Nanobody edits against translation initiation factor IF-1

The target is IF-1, a small protein that helps the bacterial ribosome begin translation. Its site spans strands and loops, with a short helical stretch near the N-terminus. The binder is a 120-residue nanobody. All structures and binding effects described here are computed, not measured.

Target sequence: MPKDDSIEVEGTVMEPLPNAMFRVVLDNGHKVLAHISGKMRMHFIRILPGDKVKVELSPYDLTRGRITYRAK

Starting nanobody: QVKLQQSGGGLVQPGGSLRLSCAASESFSGLNLMGWYRQAPGNQRELVATILSFGGTKYADSVKGRFTISRDNAKNTVYLQMNNLEPGDTAVYYCNLRVLISPTSQSDYWGQGTQVTVSS

Modelled complex:
């Protein structure tokens, strides 16, 4: 679980990757890698290409975001 | 190499204001994050505020409502406006730039530090 220092951004899922990772394009066009949150995994939330998501970015590690919310 | 040049800071009375600046020697078009950290004697360095290249911000709870981070991407500069300063804000303030170079790699840069002293 990331620290409260995270910045929340919005994006669209481009493609799934192994180990519940995803390539996400942020609303400004930048691409990041992100994993689903443990809470979403516990609720069996499925993430598909095209889904709108909220991603938490850590100020300490931009290479790995965390998807915390899925909308359609 | 990328250098972060800090300016501002100094001595101020409680309730006063200061503005810190930090200019990067190069511009970055990719995803990047600039921010301010502070360290008082005997304490660990702590995050004060961060701002993404496209404007998202985050503040430490202790400074919310008093401090404002902003950036001017044309000048490669980040600012910290500090209002209603308290003795507990006394610290060395460090500018940080973190740049996403590839999906799995990032670079990290630090400024030289600027002393802020709020005298009671």
């Amino acid at each position: 679980m990331p620290k409260d220092d995270s910045i929340e951004v919005e994006g669209t899922v481009m493609e799934p990757l192994p180990n519940a990772m995803f390539r996400v394009v942020l609303d400004n066009g930048h691409k990041v890698l992100a994993h689903i949150s443990g809470k979403m995994r516990m609720h069996f939330i499925r993430i598909l290409p095209g889904d709108k998501v909220k991603v938490e970015l850590s100020p300490y590690d931009l290479t790995r975001g965390r998807i915390t919310y899925r909308a359609k | 190499q990328v250098k972060l040049q800090q300016s501002g800071g100094g001595l101020v009375q409680p309730g006063g204001s200061l503005r810190l600046s930090c200019a990067a020697s190069e511009s970055f078009s990719g995803l990047n994050l600039m921010g301010w950290y502070r360290q008082a004697p005997g304490n660990q360095r702590e995050l004060v505020a961060t701002i993404l290249s496209f404007g998202g911000t985050k503040y430490a709870d202790s400074v919310k409502g008093r401090f404002t981070i902003s950036r001017d991407n044309a000048k490669n500069t980040v600012y910290l406006q500090m209002n209603n300063l308290e003795p507990g804000d006394t610290a060395v303030y460090y500018c940080n730039l973190r740049v996403l170079i590839s999906p799995t790699s990032q670079s990290d840069y630090w400024g030289q530090g600027t002393q802020v002293t709020v005298s009671s």

Residues are numbered sequentially along each chain, not by an antibody scheme. The site comprises target residues D4 to I7, V9, R23, N28, H30 to L33, and L57 to T63. Each step edits the running best, initially the starting nanobody, and every edit names a binder residue.

Step 1. In terms of binding, K58→I with P103→E is a predicted improvement over the running best. In CDR2, I58 gives up lysine's hydrogen bond to the target's D4 backbone, keeps contact with D5, S6 and I7, and adds P59. In CDR3, E103 retains proline's contact with target L33 and forms a salt bridge with target R23. Either change could explain the gain, and both are carried forward.

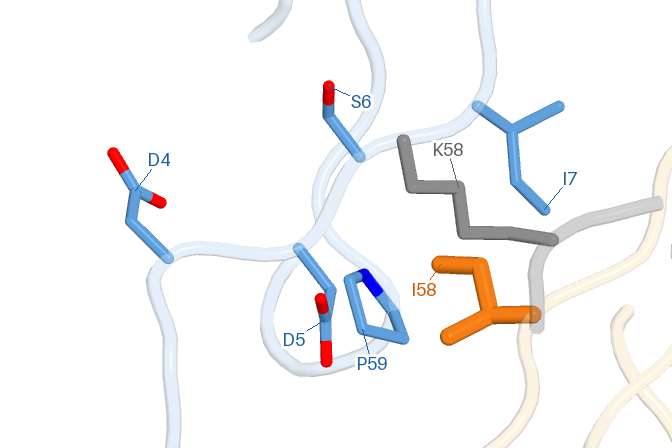
K58→I beside target D4, D5, S6, I7 and P59, with the old side chain gray, the new one orange and target residues blue. In every panel, a dashed line is a polar contact in that particular model; the text follows the consensus of the predictions, so the two can differ.

Step 2. For binding to the target, R98→T is predicted to be severely detrimental. R98, in CDR3, hydrogen-bonds to the target's P59 backbone and lies against Y60, whereas the variant cannot be placed reliably on the target. Threonine is probably too short to replace those contacts. R98 stays.

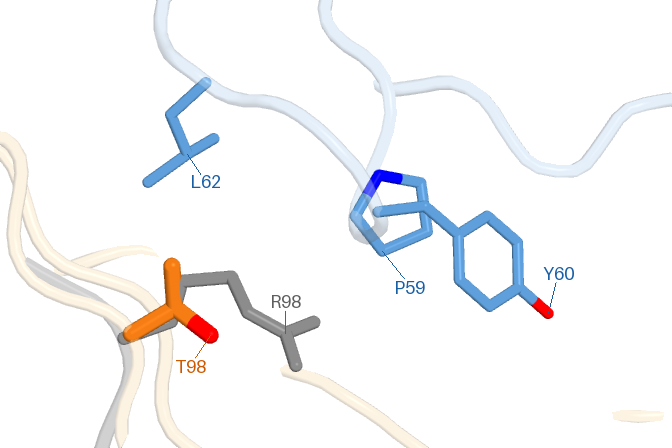
R98→T with target P59, Y60 and L62.

Step 3. Y59→N probably makes no real difference to predicted affinity. Neither side chain at this CDR2 position makes lasting contact with the target, which would explain the indifference. The edit is not kept.

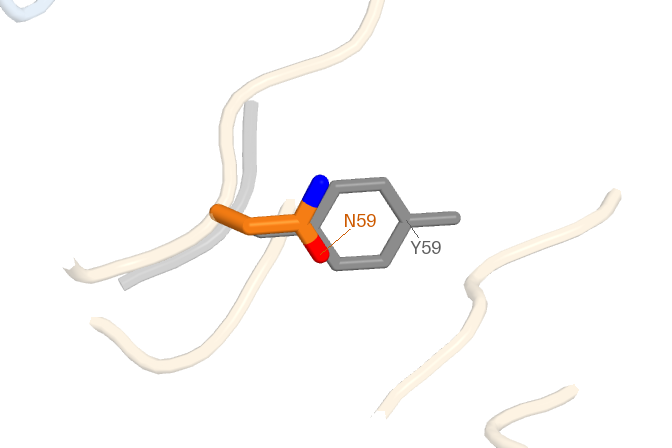
Y59→N, with no target residue near enough to draw.

Step 4. L33→G presumably makes the binder inferior to the running best in modelled binding. This CDR1 leucine covers target P59 and L62, while glycine only grazes L62. Other binder residues pick up contacts, but these apparently cannot replace the missing nonpolar side chain. Leucine is retained.

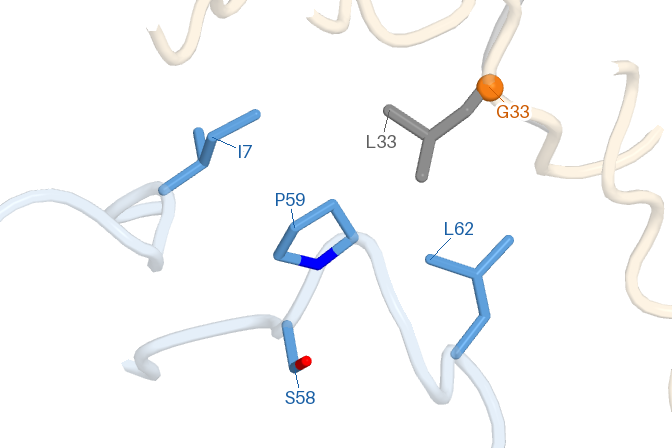
L33→G with target I7, S58, P59 and L62.

Step 5. Against the running best, L52→F likely wins on predicted binding. Both side chains at this CDR2 position rest on target I7 and L57, and the larger ring may fill that hydrophobic patch more fully. Nearby, binder F54 trades target H30 for L57, and binder R98 reaches L62. F52 is carried forward.

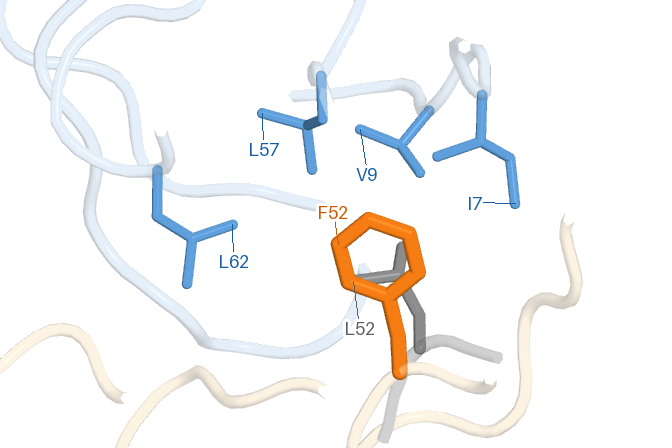
L52→F with target I7, V9, L57 and L62.

Step 6. With G30→H, N32→F, F52→M and I58→N, binding is expected to be heavily compromised. M52 keeps target I7 but loses L57, and N58 exchanges isoleucine's packing for hydrogen bonds to the target's D4 and D5 backbone. In CDR1, position 30 remains marginal and F32 loses a faint contact with target L62. Reduced hydrophobic packing is a plausible cause, though no single edit can be blamed. None is kept.

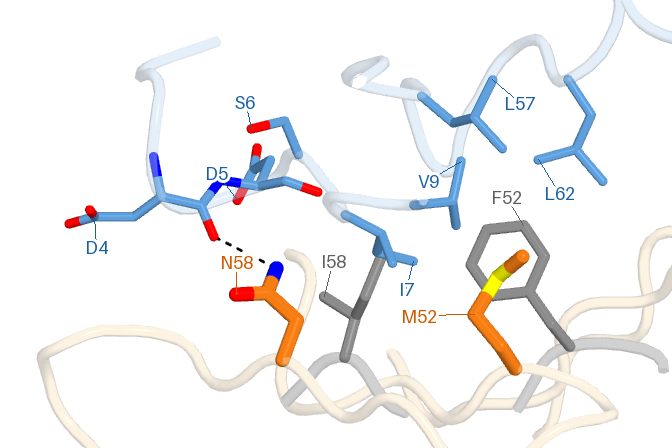
I58→N and F52→M with target D4 to I7, V9, L57 and L62.

Step 7. In predicted binding, T50→Y is a step backward from the running best. The CDR2 threonine brushes target P59, whereas tyrosine finds no stable partner, and binder framework residue Y37 loses target Y60. The bulky ring may disturb the fit against this loop. T50 stays.

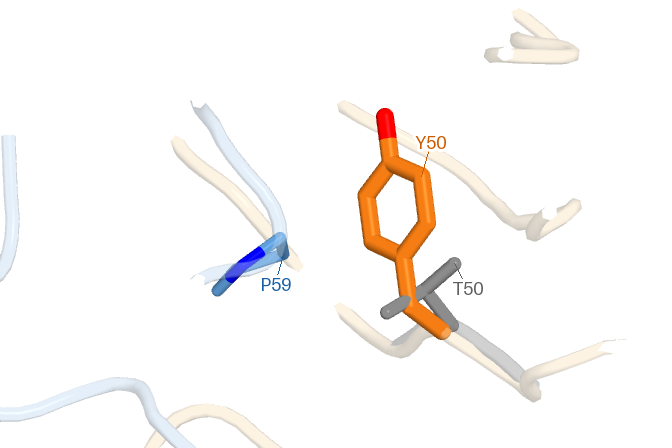
T50→Y beside target P59.

Step 8. I58→H with L100→Y is predicted to be strongly detrimental to binding. H58 holds only target P59, losing D5, S6 and I7. In CDR3, Y100 keeps target L62 but leaves T63 for H30 and a hydrogen bond to the K31 backbone. Binder Y37, F54 and E103 each lose a contact too, suggesting a shifted fit that the new contacts do not repay. Both edits are dropped.

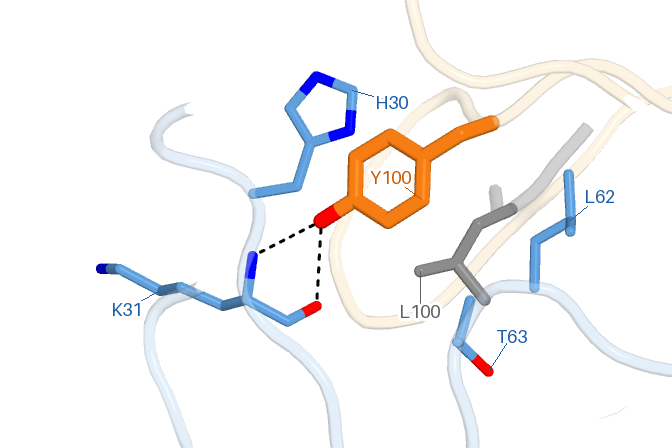
L100→Y with target H30, K31, L62 and T63.

Step 9. L33→V probably leaves predicted affinity about where it was. Valine covers target P59 and L62 as leucine does, and binder T50 and F52 also settle against P59. A smaller hydrophobic side chain seems sufficient here. The running best is unchanged.

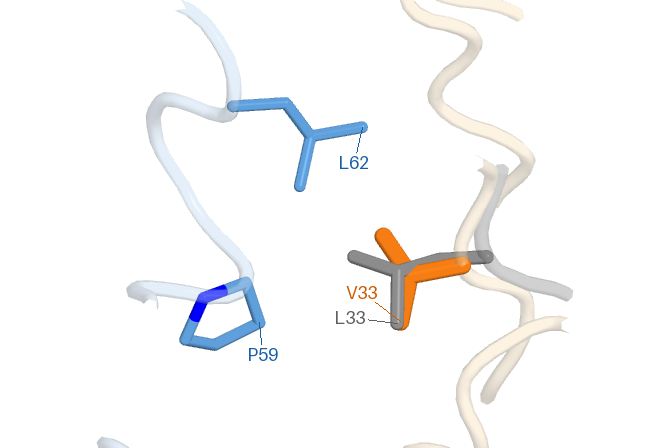
L33→V with target P59 and L62.

Step 10. F54→L with R98→K presumably leaves the binder inferior to the running best in modelled binding. In CDR2, L54 keeps target V9 and N28 but swaps L57 for H30. K98 still touches target Y60, yet loses L62 and the hydrogen bond to the P59 backbone. Positive charge alone does not appear to reproduce arginine's contacts, although either edit could cause the decline. Neither is kept.

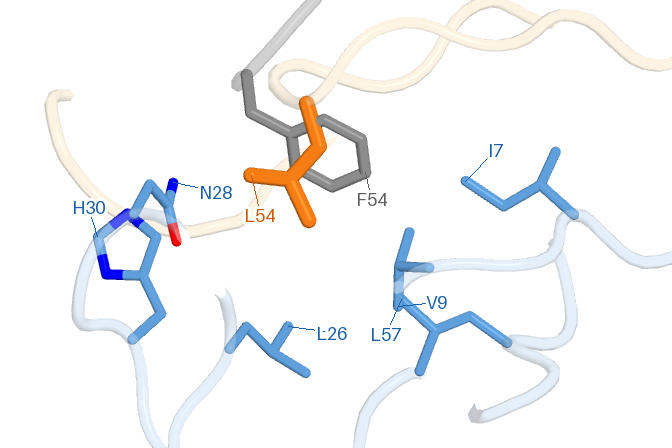
F54→L with target I7, V9, L26, N28, H30 and L57.

Step 11. Against the running best, the combination of G30→S, T57→L, L100→F and E103→Q likely loses by a wide margin on predicted binding. Positions 30 and 57 stay at the fringe, and F100 touches target L62 and T63 as leucine did. Neutral Q103 keeps target L33 but loses the salt bridge to R23, while binder framework residue L47 leaves target P59 and Y60. The lost charge pair is a reasonable suspect, but it is not isolated. All four edits are discarded.

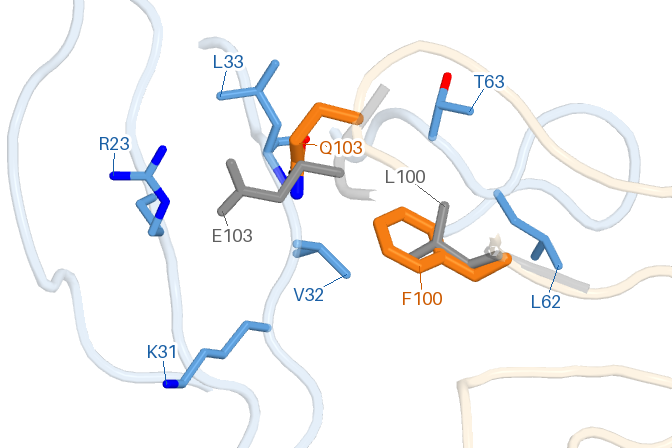
E103→Q and L100→F with target R23, K31, V32, L33, L62 and T63.

Step 12. With S29→G, I58→R, E103→A and Q106→S, predicted binding is badly compromised. No dependable complex emerges, so only the old contacts offer clues. S29 only skims target H30, but I58 covers target D5 to I7 and P59, and E103 pairs with R23. Q106, in CDR3, hydrogen-bonds to the target's Y60 and L62 backbone. Alanine cannot form the salt bridge, and serine probably lacks glutamine's reach. The set is rejected.

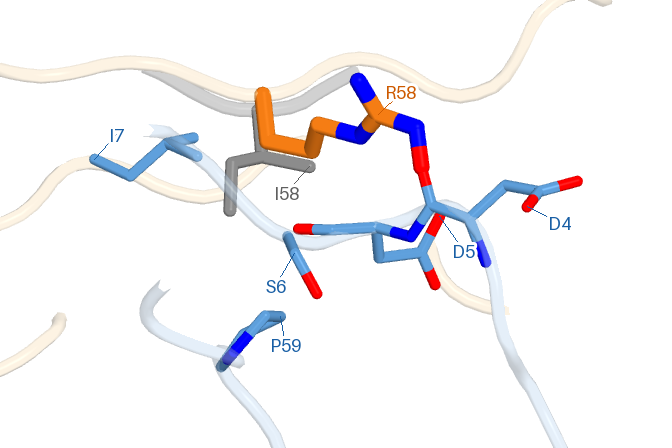
I58→R with target D4 to I7 and P59.

Step 13. Together, L33→V, S53→D, I58→K and S107→A improve on the running best in predicted binding. V33 preserves contact with target P59 and L62. In CDR2, D53 keeps serine's hydrogen bond to target H30 and also packs against it, a suitable pairing of carboxylate and imidazole. K58 trades isoleucine's packing for its original hydrogen bond to the target's D4 backbone, and position 107 remains off the interface. L33→V alone was neutral, which points toward D53 or K58 without proving either. All four are carried forward.

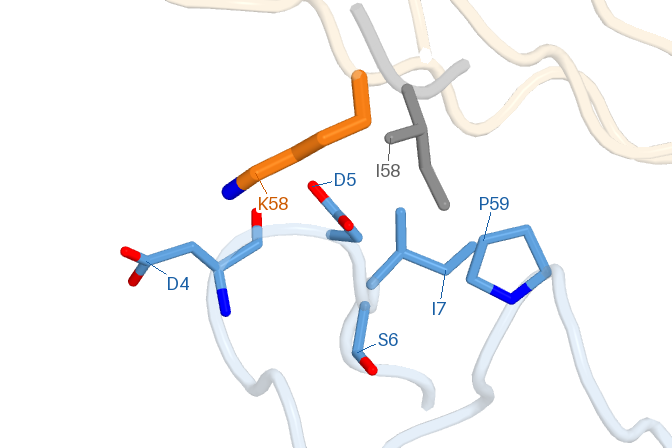
I58→K with target D4 to I7 and P59.

Step 14. For binding to the target, F52→L with K58→H is predicted to be about neutral. L52 keeps target I7 and L57 but loses L62. H58 replaces the bond to the target's D4 backbone with one to D5, and lies against D5 and I7. Since phenylalanine outperformed leucine in step 5, a loss at 52 may be offset at 58. The running best stands.

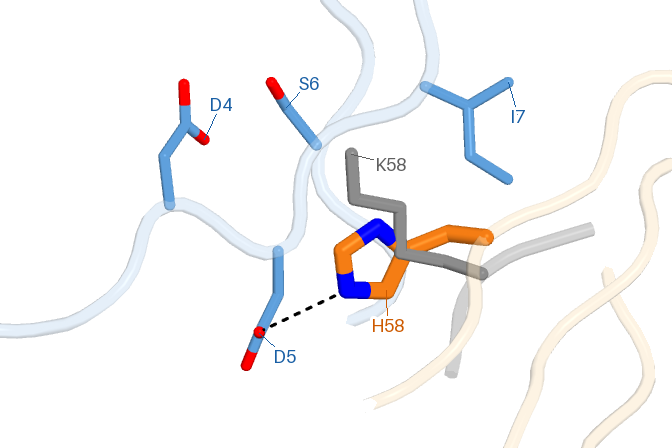
K58→H with target D4, D5, S6 and I7.

Step 15. L31→G, F52→V, G56→Y and K58→P probably bring a large loss in predicted affinity. The variant has no trustworthy bound arrangement. Previously, L31 in CDR1 touched target H30, L57 and L62, and F52 touched I7, L57 and L62, so shrinking both likely uncovers the hydrophobic patch. Proline cannot make lysine's hydrogen bond to target D4, and tyrosine adds bulk where glycine grazed I7. None is kept.

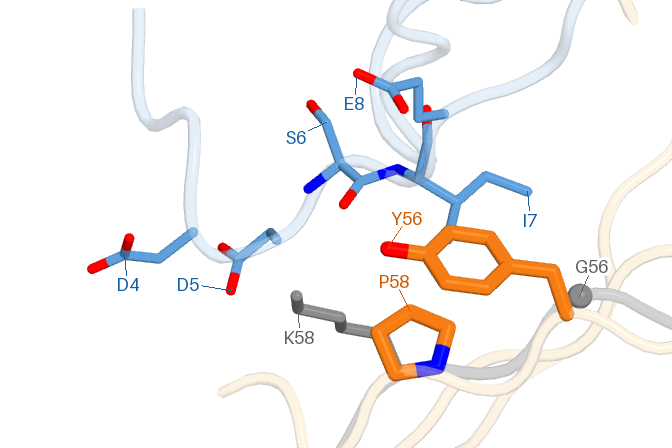
K58→P and G56→Y, laid onto the earlier design's pose, with target D4 to E8.

Step 16. D53→E with L100→V presumably makes the binder far inferior to the running best in modelled binding. E53 still hydrogen-bonds to target H30 but no longer packs against it. V100 keeps target L62 and loses T63, as does binder Q106. Both edits preserve chemistry while changing length, which suggests a tight geometric requirement at one or both positions. D53 and L100 stay.

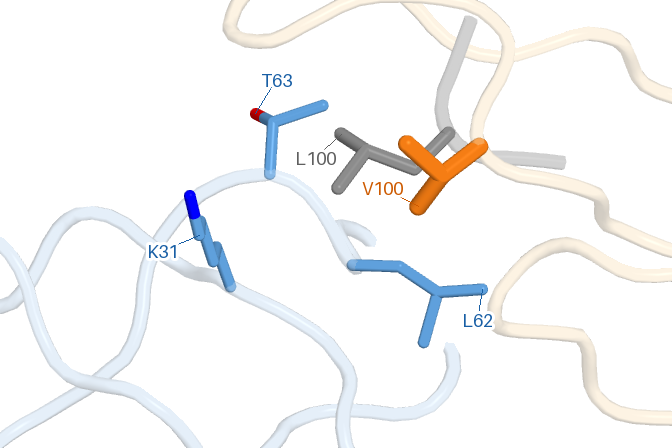
L100→V with target K31, L62 and T63.

Step 17. Against the running best, G30→S likely ties on predicted binding. Both residues make only glancing contact with target H30, so the added hydroxyl seems to contribute little. This also makes it an unlikely cause of the loss in step 11. Glycine is retained.

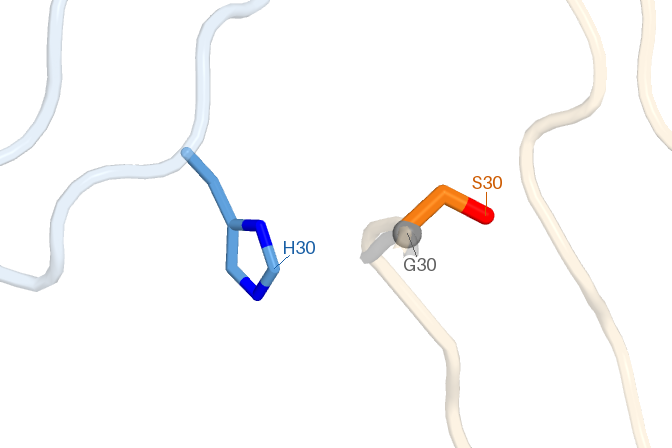
G30→S beside target H30.

Step 18. With L31→I, V33→W, D53→S and R98→F, binding is expected to be greatly compromised. No convincing placement on the target is found. Phenylalanine cannot make arginine's hydrogen bond to the target's P59 backbone, and tryptophan may crowd P59 and L62, where valine fitted. The other two edits alter residues that contact target H30. Their separate effects are unknown, and all are dropped.

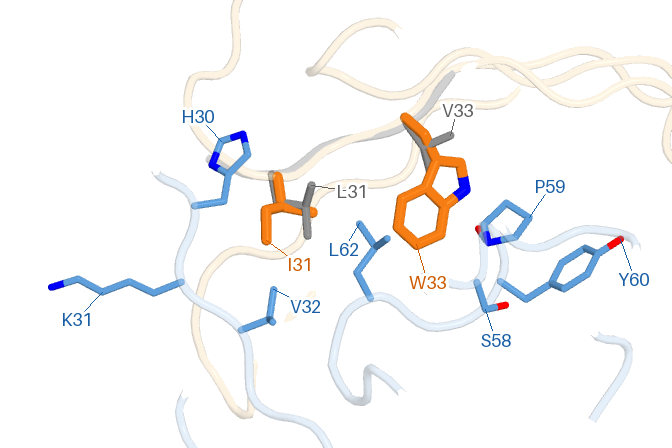
L31→I and V33→W, laid onto the earlier design's pose, with target H30 to V32, S58 to Y60, and L62.

Step 19. In predicted binding, V33→T is a step backward from the running best. Threonine keeps target P59 but loses L62. It resembles valine in shape, so the likely cause is a hydroxyl replacing a methyl group against a nonpolar surface. V33 stays.

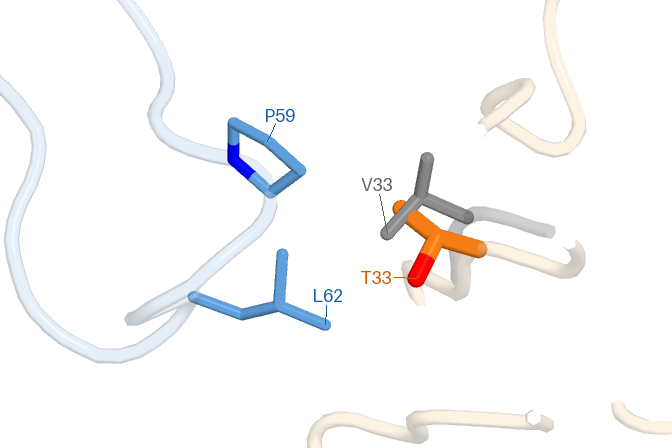
V33→T with target P59 and L62.

The best design overall is the one from step 13. It has a confidently modelled interface and is predicted to bind far better than the starting nanobody.

Final nanobody: QVKLQQSGGGLVQPGGSLRLSCAASESFSGLNVMGWYRQAPGNQRELVATIFDFGGTKYADSVKGRFTISRDNAKNTVYLQMNNLEPGDTAVYYCNLRVLISETSQADYWGQGTQVTVSS

Its net edits are L33→V, L52→F, S53→D, P103→E and S107→A, with position 58 back at lysine.

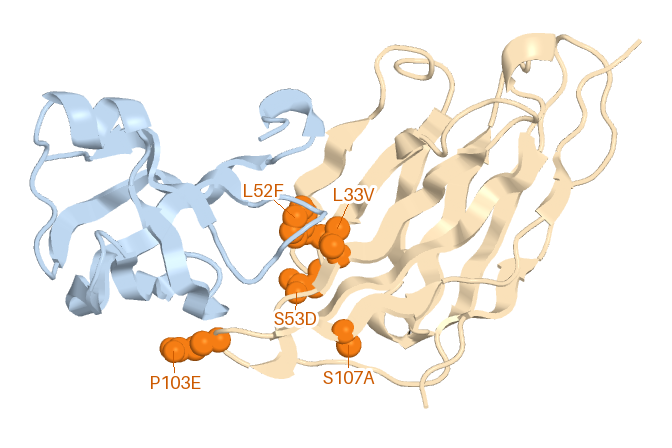
The final complex, with the target pale blue, the binder pale orange and side chains that differ from the start as orange spheres.

The predictions favor a binder that covers the target's hydrophobic I7, V9, L57, P59 and L62, here with L31, V33, F52, F54 and L100. Position 33 needs a medium-sized nonpolar side chain: leucine or valine serves, while glycine and threonine fall short. At 52, phenylalanine beats leucine when changed alone. Leucine is the safest choice at 100, although its replacements all come with other edits.

Around that patch, the predictions favor long polar side chains that reach the backbone of the target's P59 to L62 loop, namely R98 and Q106, with the clearest evidence for arginine. They also favor E103 opposite target R23 and D53 against target H30, though neither is tested alone. Position 58 accommodates lysine, isoleucine or histidine depending on the accompanying edits, and the single edits at 30 and 59 matter little. The changes to avoid are shortening R98, placing a bulky ring at 50, and removing nonpolar cover from the target's P59 and L62.